# Shaping an antibody to a GIY-YIG protein

The surface this antibody covers centers on a beta strand, with a cluster of glutamates at one end and hydrophobic helix side chains nearby. It belongs to a GIY-YIG domain-containing protein from Bacteroidota.

Target: MTYHVYVLHSEKFDKIYVGMTSDLERRVFAHNNLPKGWTKSFRPWKLIFSETFEEKAEALRREKALKSHQGRDFIRNHILHR

Starting antibody Fv: VH: QVQLQESGPGLVKPSETLSLTCTVSGFPIDWNSLHWVRQAPGKGLEWLGVIYYDGRTRYNTPFTSRLTISVDTSKNQFSLKLSSVTAADTAVYYCARANHSAFDHWGQGTLVTVSS VL: EIVLTQSPDFQSVTPKEKVTITCRASQSVRSLLHWYQQKPDQSPKLLIKHVSESVSGIPSRFSGSGSGTDFTLTINSLEAEDAATYYCQQSHSYPLTFGQGTKLEIK

None of these binders was made or tested, so every structure and binding effect is a prediction. Numbering runs sequentially along each chain, without an antibody scheme. Each trial is compared with the reference, the best design so far.

## Trial 1

Is lysine in place of light-chain Arg30, with leucine in place of light-chain His92, harmful or helpful? Neither, the prediction suggests, so the reference stands. Lysine keeps the charge but loses the salt bridge to target Asp23, while Leu92 gains a backbone hydrogen bond to target Thr2.

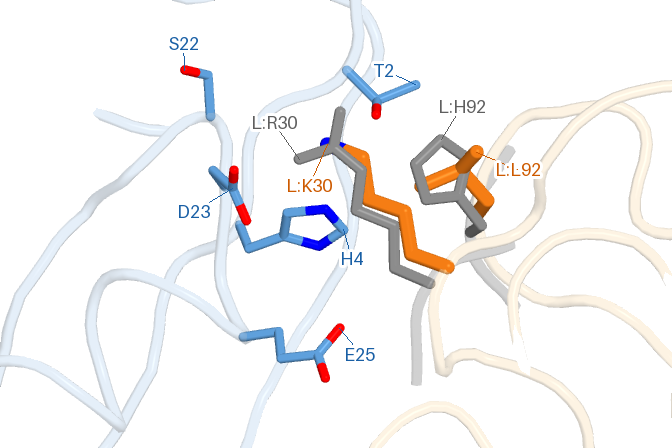
Light-chain Lys30 and Leu92 (orange) and the old side chains (gray) near target Thr2, His4 and Asp23 (blue). Only one of the repeated predictions is pictured each time, with dashes for its possible hydrogen bonds; only those that persist from model to model count as bonds in the text.

## Trial 2

Should phenylalanine in place of heavy-chain Asn99 count as a gain-of-binding mutation? Yes, the predicted gain is large, and this becomes the reference. Asparagine only grazes target Ile48 and Phe49, whereas the ring rests against target Phe49 and Ile79. Covering these hydrophobic side chains probably outweighs the hydrogen bonds lost to target Glu51 and Thr52.

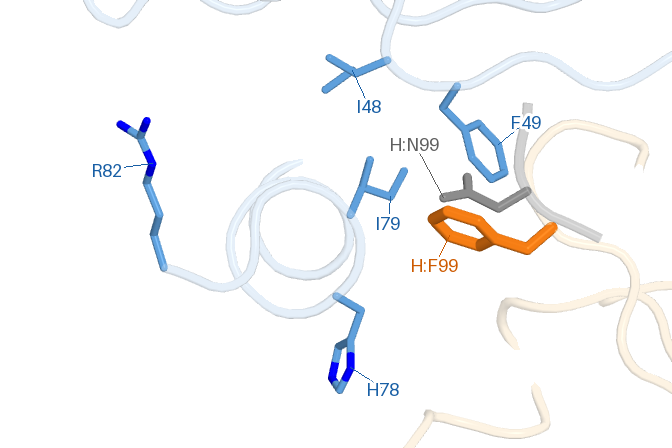
Heavy-chain Phe99 with target Ile48, Phe49 and Ile79.

## Trial 3

Briefly, what does phenylalanine in place of light-chain Leu96 do to binding? It has no real predicted effect and is not kept. Leucine makes no lasting contact, and the larger ring reaches target Thr52, perhaps too small and polar a partner to reward it.

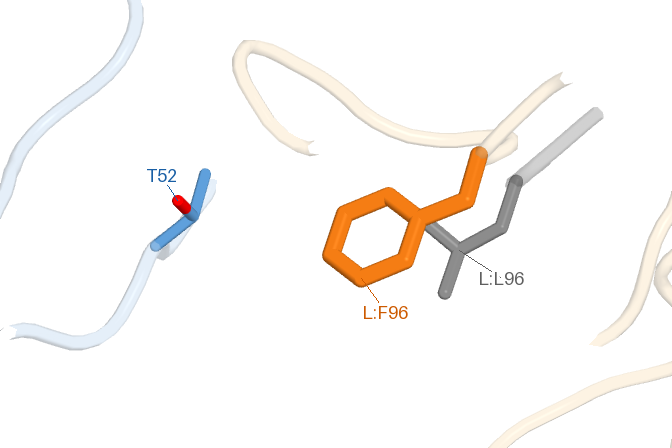
Light-chain Phe96 beside target Thr52.

## Trial 4

With tryptophan in place of heavy-chain Asn32 and tyrosine in place of heavy-chain Arg56, should we expect improvement? No, expect a decline. Tryptophan lies against target Phe74, just as asparagine does. Tyrosine trades a salt bridge with target Glu58 for a hydrogen bond to target Glu55, and heavy-chain Arg58 loses its own bridge to Glu58. Losing both bridges may be the cost.

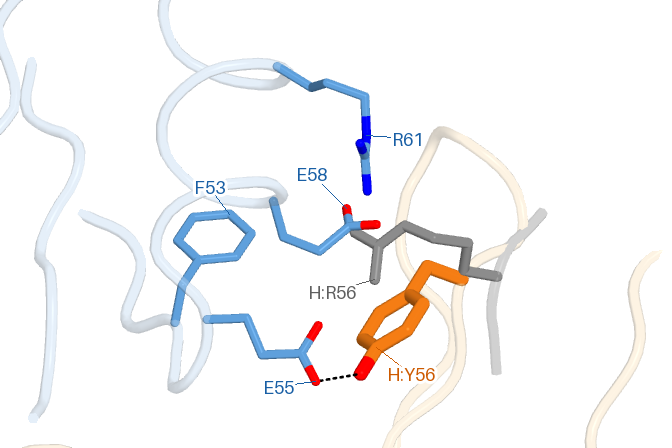
Heavy-chain Tyr56 with target Glu55, Glu58 and Arg61.

## Trial 5

Is glycine in place of light-chain Arg30 harmful or helpful? Harmful, according to the prediction. Without a side chain, the position gives up its salt bridge to target Asp23 and its hydrogen bond to the backbone of target Ser22, plausibly a meaningful loss in this reference.

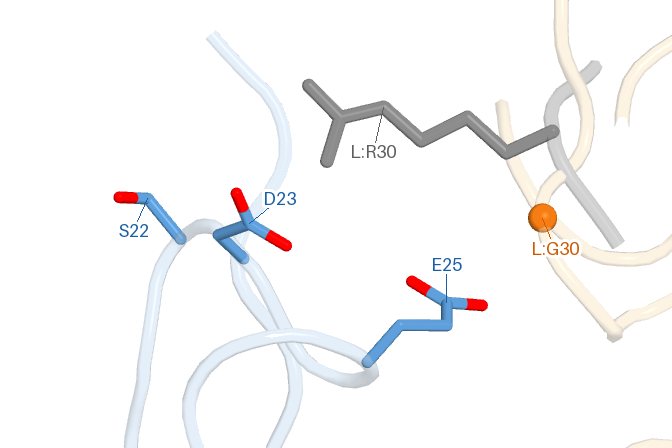
Light-chain Gly30 near target Ser22, Asp23 and Glu25.

## Trial 6

Should phenylalanine in place of light-chain Arg30 be considered a gain-of-binding mutation? No, it is predicted to lose binding. The ring settles against target Leu24 and Glu25, which apparently does not repay the loss of arginine's polar contacts. A backbone hydrogen bond between heavy-chain Ser101 and target Ser50 also disappears.

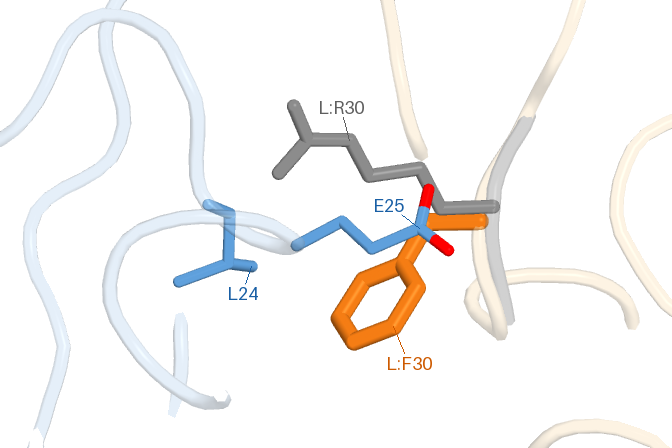
Light-chain Phe30 near target Leu24 and Glu25, with the old binder overlaid on the new pose.

## Trial 7

In short, how do alanine in place of heavy-chain Ser101 and proline in place of light-chain Ser91 affect binding? They impair it, as modelled. Alanine keeps the backbone pairing with target Ser50 but lacks serine's hydroxyl bond to that residue. Proline adds a backbone hydrogen bond to target Thr52, which Ser91 only brushes.

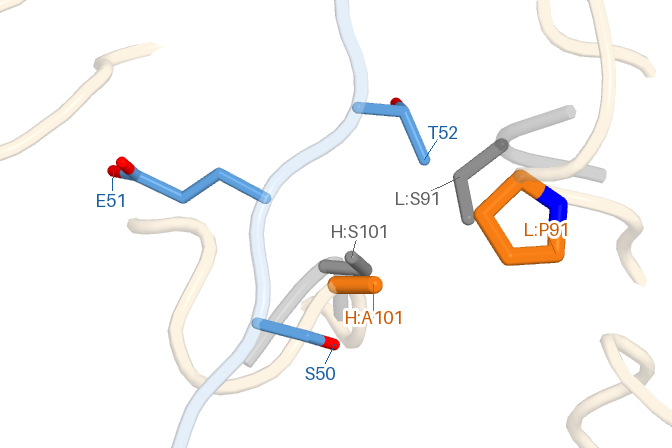
Heavy-chain Ala101 and light-chain Pro91 along target Ser50, Glu51 and Thr52.

## Trial 8

If alanine in place of heavy-chain Ser101 comes with isoleucine in place of light-chain Ser91, should the binder improve? No, a decline is expected. Isoleucine, like serine, hardly reaches target Thr52. The missing hydroxyl at heavy-chain 101 is the suspect shared with the previous trial, though neither isolates it.

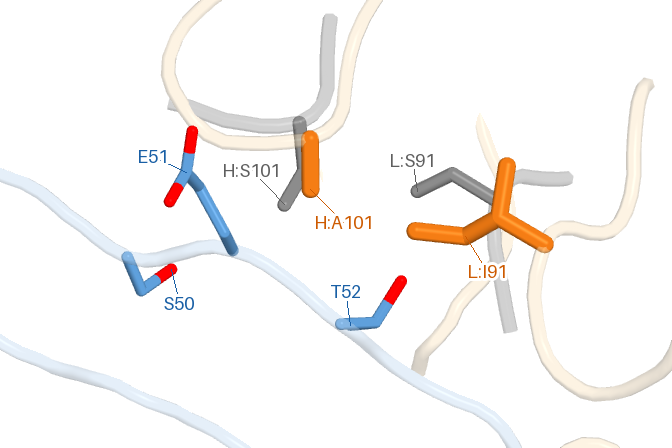
Heavy-chain Ala101 and light-chain Ile91 along target Ser50, Glu51 and Thr52.

## Trial 9

Is phenylalanine in place of heavy-chain Tyr53, with glutamate in place of light-chain Ser93, harmful or helpful? Harmful, in the model. Phenylalanine lies against target Arg61, Arg62 and Ala65 but loses tyrosine's hydrogen bond to the Arg62 backbone. Glutamate makes little contact and puts negative charge at a position near target Glu54. Either could be responsible.

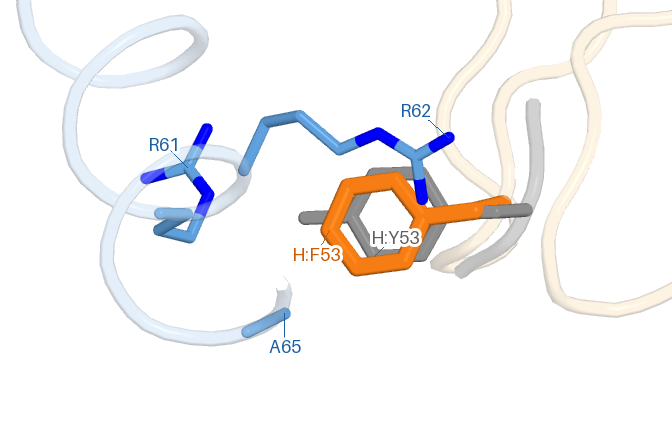
Heavy-chain Phe53 with target Arg61, Arg62 and Ala65.

## Trial 10

Does aspartate in place of heavy-chain Ser101 qualify as a gain-of-binding mutation? No, predicted binding is about level, and serine stays. Hydrogen bonds shift from target Ser50 to Thr52, with added contact at target Glu51, in what looks like an even trade.

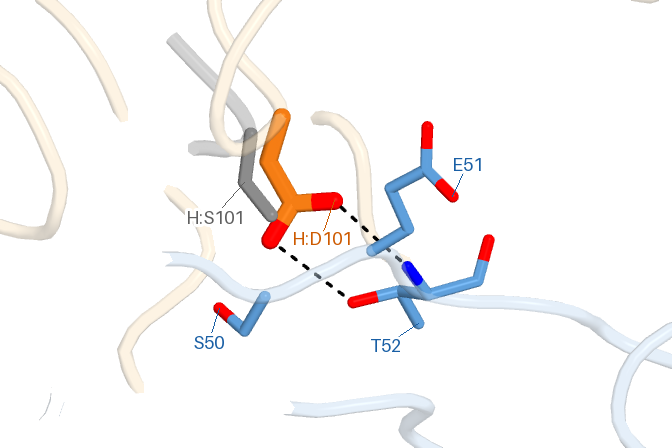
Heavy-chain Asp101 beside target Ser50, Glu51 and Thr52.

## Trial 11

Briefly, what does glutamine in place of light-chain Leu32 mean for binding? Essentially no change is predicted, so leucine remains. Both side chains merely skim target His4 and Thr52, which probably leaves little to gain or lose.

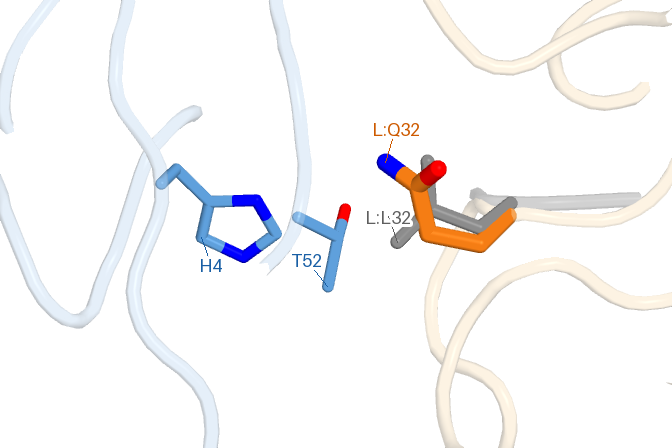
Light-chain Gln32 near target His4 and Thr52.

## Trial 12

Given histidine in place of heavy-chain Arg58 and lysine in place of light-chain Ser31, should we expect improvement? No, expect a steep decline. Shorter and mostly uncharged, histidine loses arginine's salt bridges to target Glu54 and Glu58. That seems the likelier cause, though lysine also replaces serine's hydrogen bond to target Glu25 with simple packing.

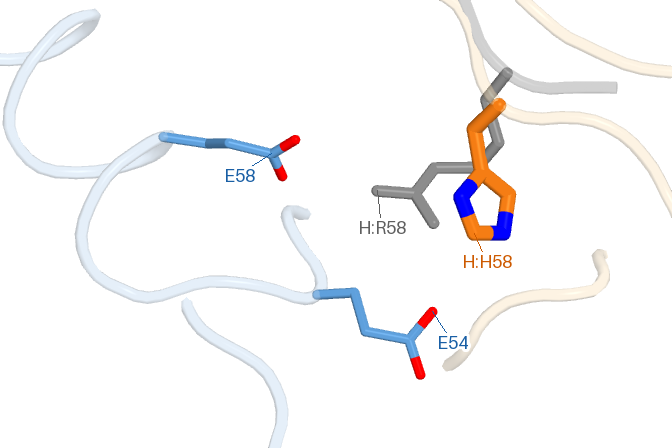
Heavy-chain His58 near target Glu54 and Glu58.

## Trial 13

Is histidine in place of heavy-chain Phe27, with glycine in place of light-chain Ser93, harmful or helpful? Very harmful, by prediction. In the reference, Phe27 only grazes target His78, and Ser93 skims target Thr2 and Glu54. The variant cannot be placed reliably on the target, so contacts do not explain the drop.

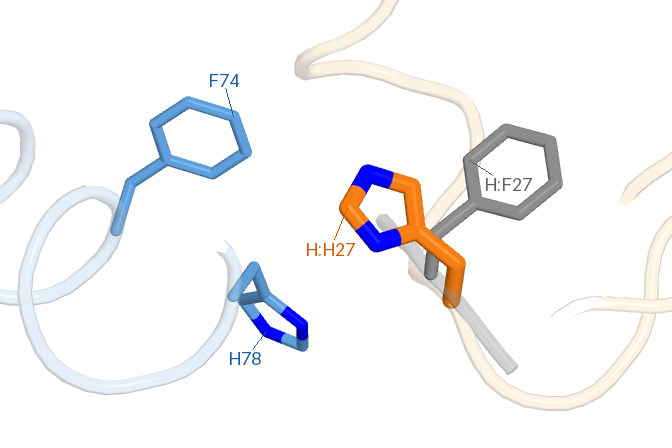
The heavy-chain Phe27-to-histidine mutation, with target Phe74 and His78.

## Trial 14

Do leucine in place of heavy-chain Tyr52 and lysine in place of light-chain His50 make a gain-of-binding variant? No, predicted binding falls sharply. Leucine loses tyrosine's contact with target Phe53, while lysine, like histidine, scarcely engages the target. Heavy-chain Ser101 also loses its hydrogen bonds to target Ser50, suggesting a looser hold along the strand.

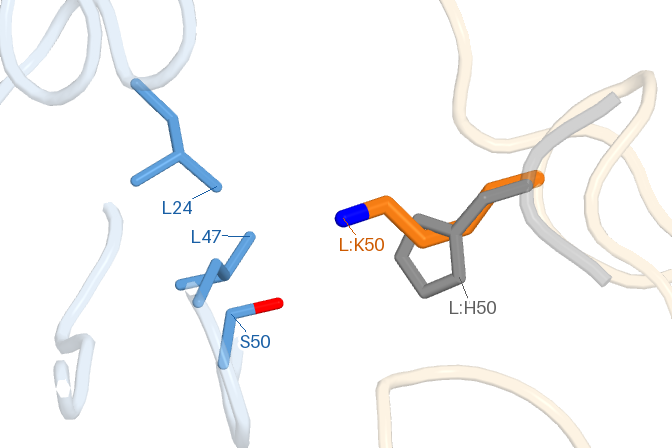
Light-chain Lys50 near target Leu24, Leu47 and Ser50.

## Trial 15

In short, what do asparagine in place of heavy-chain Ser101 and leucine in place of light-chain Tyr94 do to binding? They are predicted to improve it, and both enter the reference. Serine bonds only to target Ser50, while asparagine's amide, both a donor and an acceptor, bonds to target Ser50 and Thr52. Leucine preserves tyrosine's packing and backbone bond with target Glu54. Asparagine looks the likelier contributor but is not tried alone.

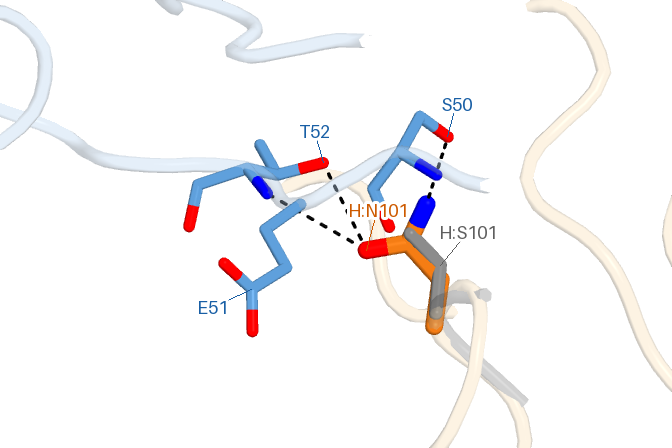
Heavy-chain Asn101 beside target Ser50, Glu51 and Thr52.

## Trial 16

If we put glutamine in place of heavy-chain Tyr53 and glycine in place of light-chain Arg30, should the binder improve? Yes, improvement is expected, and both are kept. Glutamine stays against target Arg62 without tyrosine's hydrogen bond, and glycine gives up the bridge to target Asp23.

Nearby, heavy-chain Tyr52 gains a hydrogen bond to the backbone of target Thr52, and heavy-chain Asp54 pairs with target Arg61, although heavy-chain Arg56 releases target Glu58. Since glycine alone fares worse in an earlier reference, glutamine may help by letting its loop resettle, but the credit is uncertain.

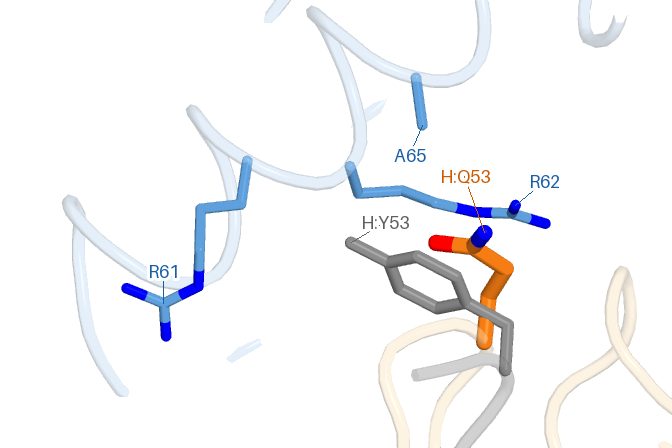
Heavy-chain Gln53 with target Arg61, Arg62 and Ala65.

## What this target wants

The best design carries heavy-chain Gln53, Phe99 and Asn101 with light-chain Gly30 and Leu94. It is predicted to bind far better than the start, and its interface is modelled with confidence.

Final design: VH: QVQLQESGPGLVKPSETLSLTCTVSGFPIDWNSLHWVRQAPGKGLEWLGVIYQDGRTRYNTPFTSRLTISVDTSKNQFSLKLSSVTAADTAVYYCARAFHNAFDHWGQGTLVTVSS VL: EIVLTQSPDFQSVTPKEKVTITCRASQSVGSLLHWYQQKPDQSPKLLIKHVSESVSGIPSRFSGSGSGTDFTLTINSLEAEDAATYYCQQSHSLPLTFGQGTKLEIK

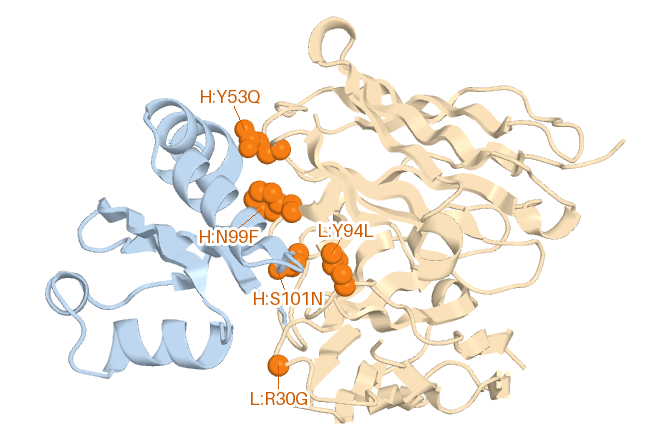
The final complex, with the target pale blue, the binder pale orange and the mutated side chains as orange spheres.

The predictions most clearly favor a hydrophobic ring at heavy-chain 99, against target Phe49 and Ile79. Heavy-chain Pro28 and Trp31 cover the helical surface around target Phe74, and heavy-chain His100 lies along the strand, though none of these is varied. Paired mutations suggest three more preferences, all on the heavy chain: a polar side chain at 101 that bonds to both target Ser50 and Thr52, arginine at 58 facing the target's glutamates, and an aromatic residue at 52 against target Phe53.

The same pairs argue against alanine at heavy-chain 101 and against replacing heavy-chain Arg58, Tyr52 or Phe27 casually. Light-chain 30 depends on context, with glycine unfavorable alone but acceptable in the final combination. Extra contact does not by itself improve predicted binding, and the favored pattern is hydrophobic cover on the hydrophobic patch, hydrogen bonds along the strand and positive charge at the acidic cluster.